# Reshaping a nanobody against a RidA family protein

The target is a RidA family protein: MTVKLFTPPTLPKRGGYSQVCEVTSGKLILIAGQVPHDVNDKMVGEGSFEAQVEQVFRNLDAALKAAGGSMKSLVKIMNYCVASVSYEERMVYRTVRDRHVDTANPPVSTFIYVVRLAQPNWLFEMDAMAVIDG

The starting nanobody, numbered sequentially along its chain: QVQLQESGGGVVGPGGSLRLACAFSGRIPGISTMAWFRQTPGEERDFVAAILRRSGLASYGDFVEGRFTITRDNAKNTVNLQMNFLKPEDTADYYCAAHDKLEGPEGRQYWGQGTQVTVSS

In silico complex, binder last:
């Protein structure tokens, strides 16, 4: 098996992500931080956390396809969210995530709050790793 | 500046259903999210469900396991929690919450006074 995503019995089971990813072979794909801009570099979803998360996932899908993969190729995502996003909005992020990622074998995940992102109107950014040829 | 009032709590047998309602009044335009939390004595408040006011997109705590549904009615300024297949471990004080994004740099969370749900054998 090229990629094994699992939660060992020594760690808590969490909804929507795996605790561990073991990779033994395949092409490692590193994906730069995706931001809420479209292909023409236009801001999408200004003032809307939900809309920005949706655009960031669309950009991730585009990057994965360009590398010859899909959302099923994801092994890790790193989520960066600005402090002005409420706890409840962050919880609704999980619903958006689950419409995009492979929920049967979800990637490992980190979600943190940051002081700010590179542009003042960005509420969310995500980088990722994928493995192709599994 | 935002007042929340819960209703619909009560006593029900295992497997039963209850519908909680929460009405907001005051400065509504800044409210971005509405939510339900619960608390048993001596424990931290647990997240039950949240809904975005504008889009209606919702999320639930893991323990809900598809048994509860949060809805909102923006015309009536209400949020509701339909609770089905209730278990004794769902016994708690249930609190409505609303977040006003326009109050300060991180917004402000408002809480209701709570409504008791008891699931008794």
């Amino acid at each position: 098996m090229t990629v094994k995503l699992f939660t060992p019995p020594t760690l808590p089971k969490r909804g929507g992500y795996s605790q561990v990813c073991e990779v033994t072979s395949g092409k490692l794909i590193l994906i730069a931080g995706q931001v809420p801009h479209d292909v023409n570099d236009k801001m999408v979803g200004e003032g809307s956390f939900e809309a920005q998360v949706e655009q960031v996932f669309r950009n991730l899908d585009a990057a994965l396809k360009a590398a010859g993969g899909s959302m099923k190729s994801l092994v890790k995502i790193m989520n960066y969210c600005v402090a002005s996003v409420s706890y409840e909005e962050r919880m609704v992020y999980r619903t958006v995530r689950d419409r995009h990622v492979d929920t049967a074998n979800p990637p490992v995940s980190t979600f943190i709050y940051v002081v700010r992102l590179a542009q003042p109107n960005w509420l969310f950014e995500m980088d990722a790793m994928a493995v192709i040829d599994g | 500046q935002v007042q929340l009032q819960e209703s619909g709590g009560g006593v029900v047998g295992p497997g039963g259903s209850l519908r909680l309602a929460c009405a907001f009044s005051g400065r509504i335009p800044g409210i971005s999210t509405m939510a339900w939390f619960r608390q048993t004595p001596g424990e931290e408040r647990d997240f039950v469900a949240a809904i975005l006011r504008r889009s209606g997109l919702a999320s639930y705590g893991d323990f809900v396991e598809g048994r509860f549904t949060i809805t909102r009615d923006n015309a009536k300024n209400t949020v509701n929690l339909q609770m089905n297949f209730l278990k004794p471990e769902d016994t708690a004080d249930y609190y409505c919450a609303a977040h006003d994004k326009l109050e300060g740099p991180e917004g402000r969370q408002y809480w209701g006074q709570g409504t008791q749900v008891t699931v008794s054998s």

All structures and outcomes here are computed predictions, plausible but not verified by measurement.

## The CDR3 edge and CDR1

Q: Binder E106, in CDR3, grazes target A83. Which direction does binding move with E to A at position 106?

A: Nowhere; predicted binding stays about flat, and the starting design remains the baseline. A106 brushes target A83 and S84, so this position probably contributes little.

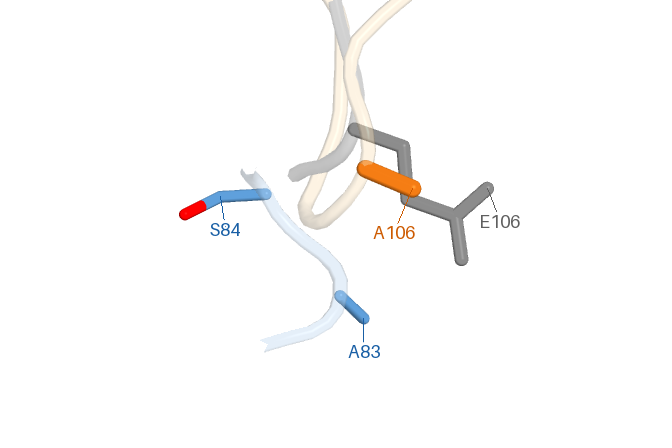
E to A at position 106, with the old side chain gray, the new one orange, and target A83 and S84 blue. Each close-up shows one of several predicted models, with close polar atoms joined by dashes; only those that persist from model to model count as bonds in the text.

Q: Binder T33, in CDR1, rests against E88 on a target helix. Is T to S at position 33 likely to gain or lose affinity?

A: It is predicted to gain, and becomes the baseline. S33 keeps the contact and adds a hydrogen bond to E88, perhaps because losing a methyl group frees the hydroxyl to turn. Binder E106 also settles against target A83.

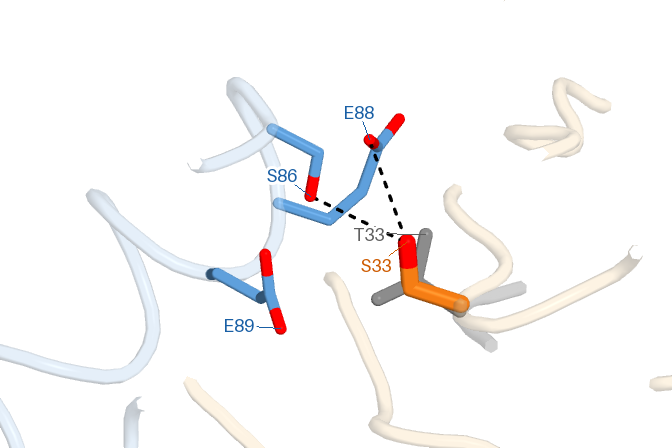
T to S at position 33, beside target S86, E88 and E89.

## CDR2 and its neighboring loops

Q: Binder L52, in CDR2, nestles among target E50, E89 and V92. Does L to F at position 52 help, hurt or do neither?

A: It hurts badly in the prediction, leaving no reliable binding arrangement. The rigid ring is probably too bulky for this space.

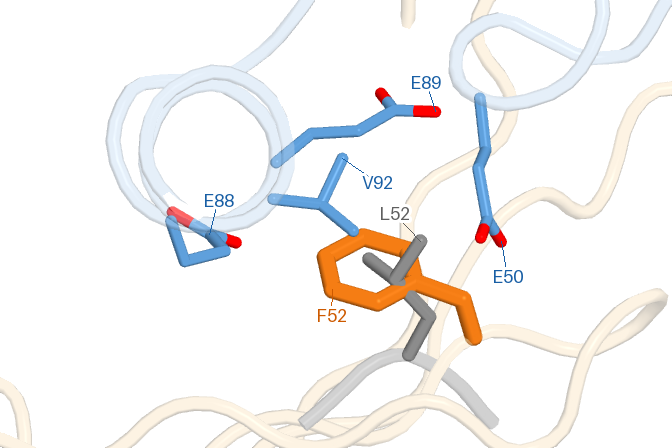
L to F at position 52, among target E50, E89 and V92.

Q: Binder S33 hydrogen-bonds to target E88, while L57 in CDR2 lies against target E50, V92 and T95. Where does binding go with S to T at position 33 plus L to S at position 57?

A: Sharply downward, by prediction, with no dependable complex. Undoing the earlier gain and shedding leucine's nonpolar surface may both contribute.

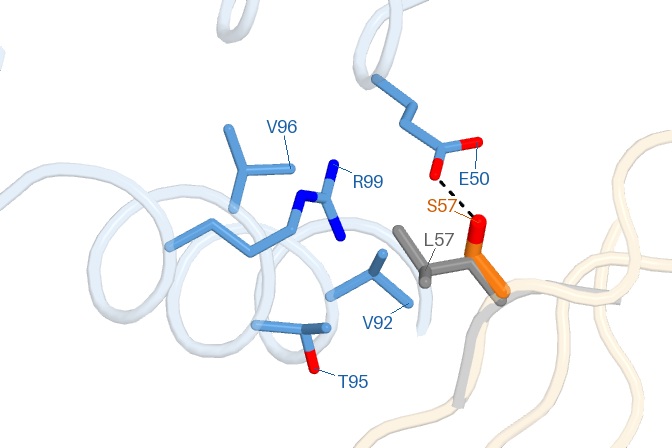
L to S at position 57, near target E50, V92 and T95.

Q: In CDR3, H99 contacts target S86 and P105 skims target S84. Should affinity rise or fall with H to F at position 99 and P to I at position 105?

A: A large fall is predicted, and the binder's placement becomes uncertain. Losing histidine's polar groups or proline's restraint on the loop could be responsible.

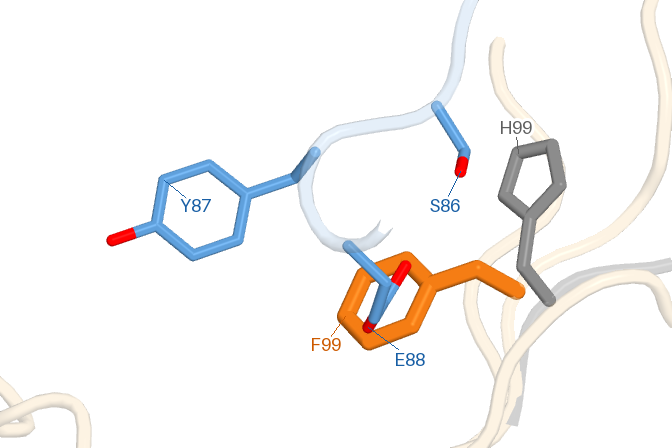
H to F at position 99, overlaid on the earlier pose, with target S86, Y87 and E88.

Q: Binder A58 hydrogen-bonds through its backbone to target T95, and binder H99 touches target S86. How does A to L at position 58 with H to N at position 99 rate?

A: It hurts predicted binding severely, and no trustworthy complex emerges. Leucine could make the same backbone bond, and the contacts do not reveal which change is responsible.

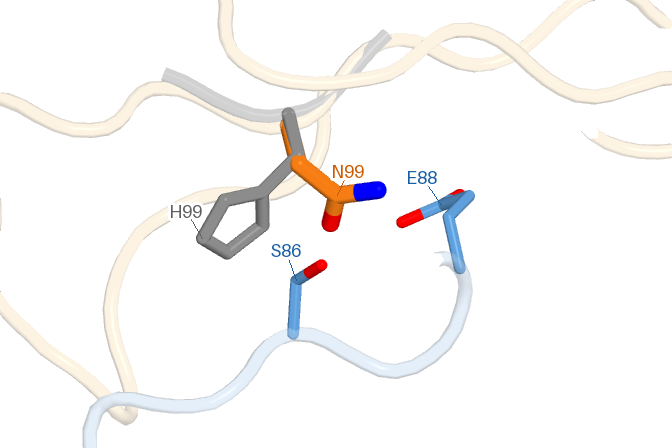
H to N at position 99, overlaid on the earlier pose, with target S86 and E88.

## CDR2 along the target's helical surface

Q: Binder S59 sits against target M91 and V92 and hydrogen-bonds to the M91 backbone. Which way does S to F at position 59 move binding?

A: Steeply downward in the model, which cannot place the binder with confidence. A position so near the helix backbone probably lacks room for a ring.

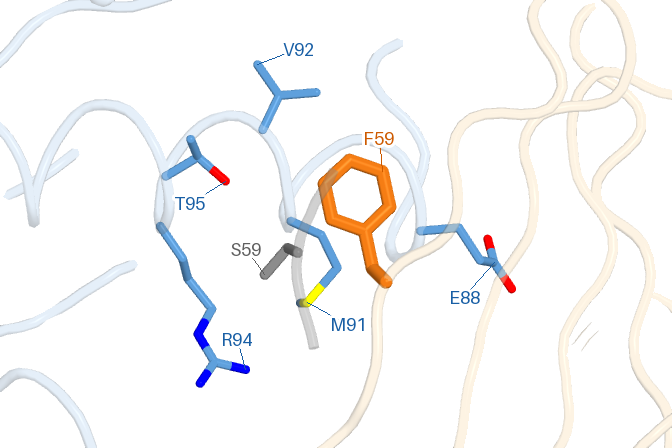
S to F at position 59, facing target M91, V92 and R94.

Q: Binder A50 touches target E88, and the backbone of binder A58 bonds to target T95. Is affinity gained or lost with A to S at position 50 and A to E at position 58?

A: A heavy loss is expected, with no convincing bound structure. Another acid near an acidic surface may be unfavorable, though the new hydroxyl could also be at fault.

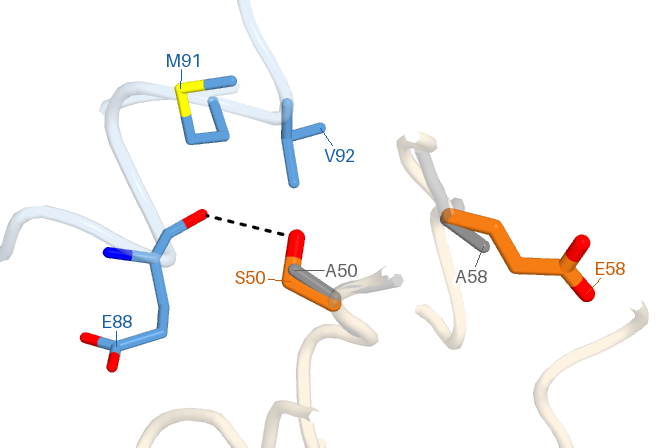
A to S at position 50 and A to E at position 58, with target E88, M91 and V92.

Q: Binder L52 contacts target E50, E89 and V92, while binder S59 meets target M91 and V92. Is L to D at position 52 with S to G at position 59 helpful, harmful or neutral?

A: Very harmful to predicted binding; no reliable fit is found. Aspartate may repel the two glutamates, and glycine may loosen the backbone, but their effects cannot be separated.

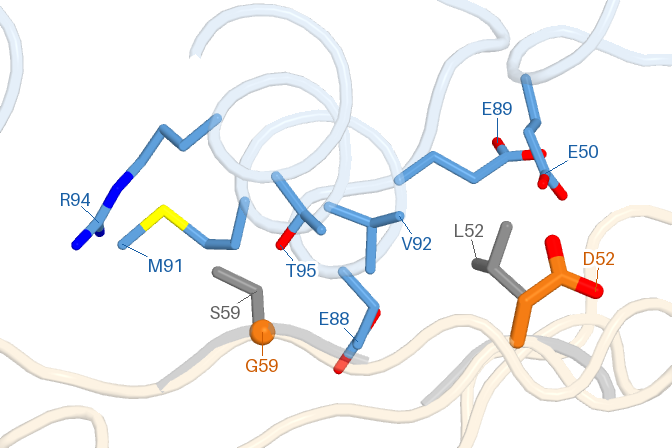
L to D at position 52 and S to G at position 59, overlaid on the earlier pose, with target E50, E89, M91 and V92.

Q: Binder S33 bonds to target E88, and binder L57 leans on target E50, V92 and T95. Where does binding head with S to L at position 33 and L to I at position 57?

A: Far downward, the model predicts, without a credible complex. L33 puts bulk where a hydrogen-bonding hydroxyl fits, and I57 branches closer to the backbone. Either might disturb the interface.

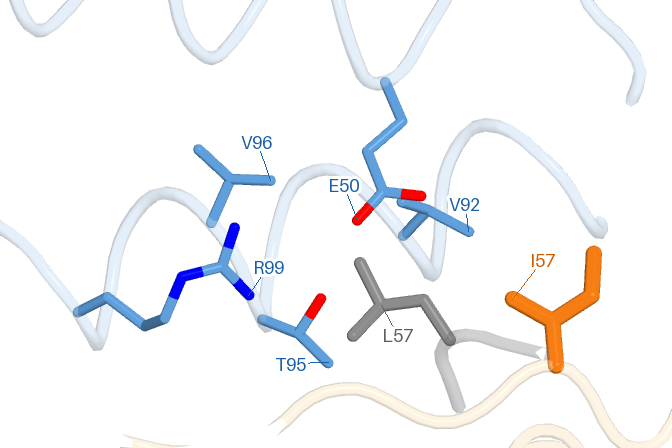
L to I at position 57, beside target E50, V92 and T95.

Q: With binder L57 still against target E50, V92 and T95, does L to V at position 57 alone gain or lose affinity?

A: It is predicted to lose, so the baseline keeps leucine. V57 reaches the same three residues, but the shorter side chain probably covers them less well and offers no polar bond in return.

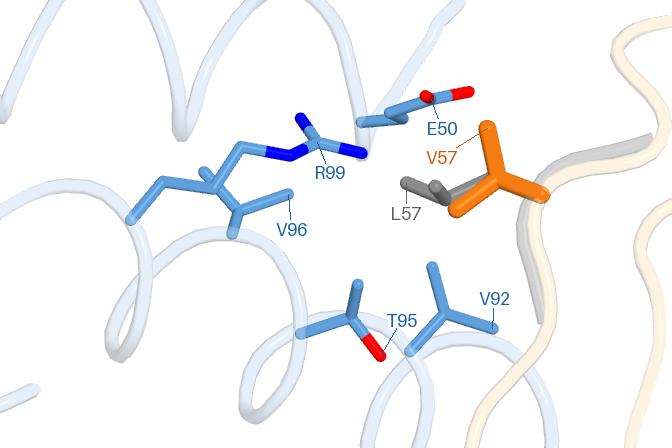
L to V at position 57, beside target E50, V92 and T95.

## CDR2 and CDR3 around the target's glutamates

Q: Binder L52 touches target E50, E89 and V92, and binder E106 touches target A83. Does L to I at position 52 with E to Q at position 106 help, hurt or do neither?

A: Neither; predicted binding is about level, and the baseline stands. Both new residues keep those contacts, suggesting that side chains of similar size are tolerated.

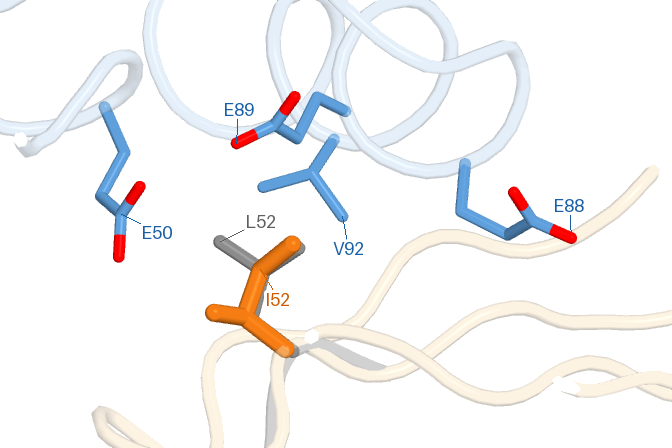
L to I at position 52, among target E50, E89 and V92.

Q: Binder L57 lies on target E50, V92 and T95, and binder H99 on target S86. Which direction does binding take with L to T at position 57 and H to R at position 99?

A: Strongly upward in the prediction, and both changes enter the baseline. Each keeps its contacts, while T57 adds a hydrogen bond to target E50 and binder R99 adds a salt bridge to target E88. Binder A35 and E106 lose contact with target E88 and A83, respectively.

Threonine is shaped like valine but has a hydroxyl to offer a carboxylate, and arginine brings reach and positive charge. Both plausibly suit this acidic surface, though neither can be credited alone.

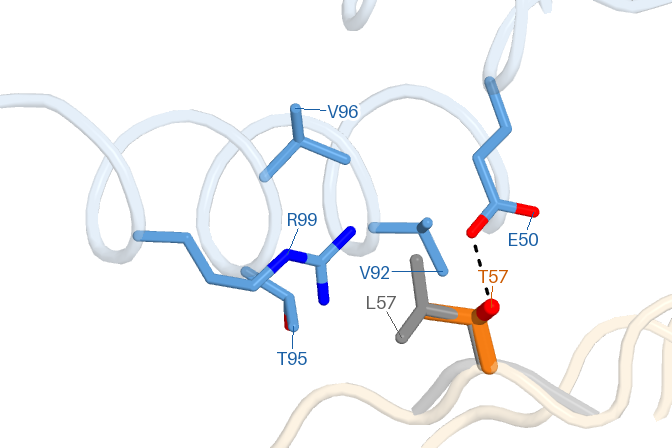
L to T at position 57, beside target E50, V92 and T95.

Q: Binder S59 touches target M91 and V92, bonding to the M91 backbone, and Q109 in CDR3 hydrogen-bonds to target E88. Is S to A at position 59 with Q to R at position 109 likely to gain or lose affinity?

A: A gain is predicted, making this variant the baseline. A59 gives up its hydrogen bond but stays against M91 and V92, while R109 forms a salt bridge with E88. Binder S33 loses its hydrogen bond to E88, and binder L52 parts from target E89. The added charge pairing may outweigh these losses, although neither change is tested alone.

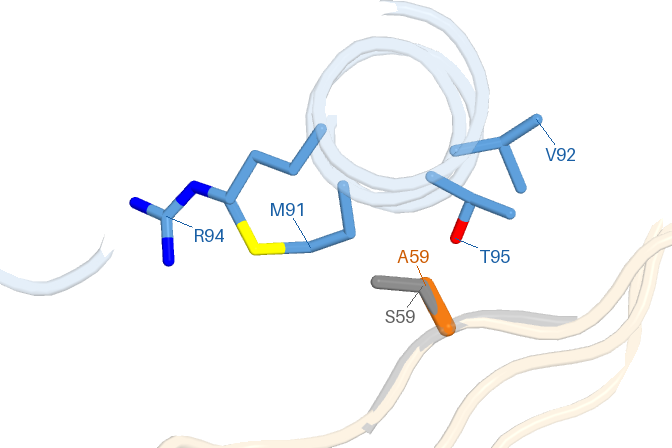
S to A at position 59, facing target M91, V92 and R94.

Q: Binder L52 now contacts target E50 and V92. Is L to Y at position 52 helpful, harmful or neutral?

A: Very harmful by prediction, with no dependable placement, so leucine stays. As with phenylalanine, the ring probably crowds the site.

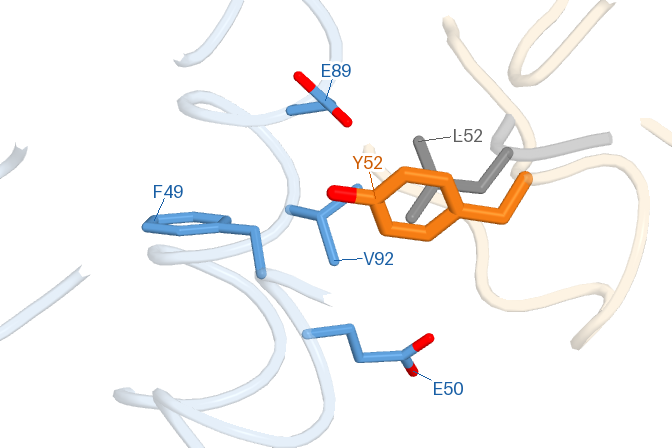
L to Y at position 52, among target F49, E50, E89 and V92.

## The whole interface

The best design is predicted to bind far better than the start. It carries T to S at position 33, L to T at position 57, S to A at position 59, H to R at position 99 and Q to R at position 109.

Its sequence: QVQLQESGGGVVGPGGSLRLACAFSGRIPGISSMAWFRQTPGEERDFVAAILRRSGTAAYGDFVEGRFTITRDNAKNTVNLQMNFLKPEDTADYYCAARDKLEGPEGRRYWGQGTQVTVSS

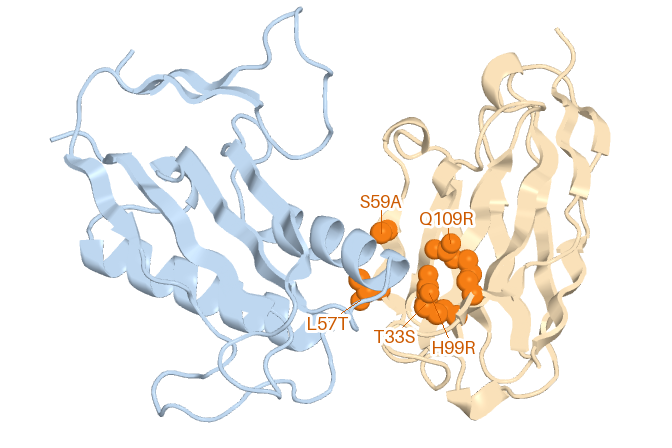
The final complex, with the target pale blue, the binder pale orange and the changed side chains as orange spheres.

The predictions favor meeting the target's glutamates with positive charges and hydroxyls. Binder R99 and R109 pair with target E88, binder K101 pairs with target E89, and binder S55 and T57 hydrogen-bond to target E50. Nonpolar contact comes from framework F37 and F47, never varied here, which together cover target Y87 and M91.

They also favor a close fit to the helical surface: a small serine at binder position 33, leucine or perhaps isoleucine at 52, and alanine or serine at 59. They argue against aromatic rings at 52 or 59, and against shortening 57 without supplying a polar bond. Added acids in CDR2 also look risky, though that evidence comes only from paired changes.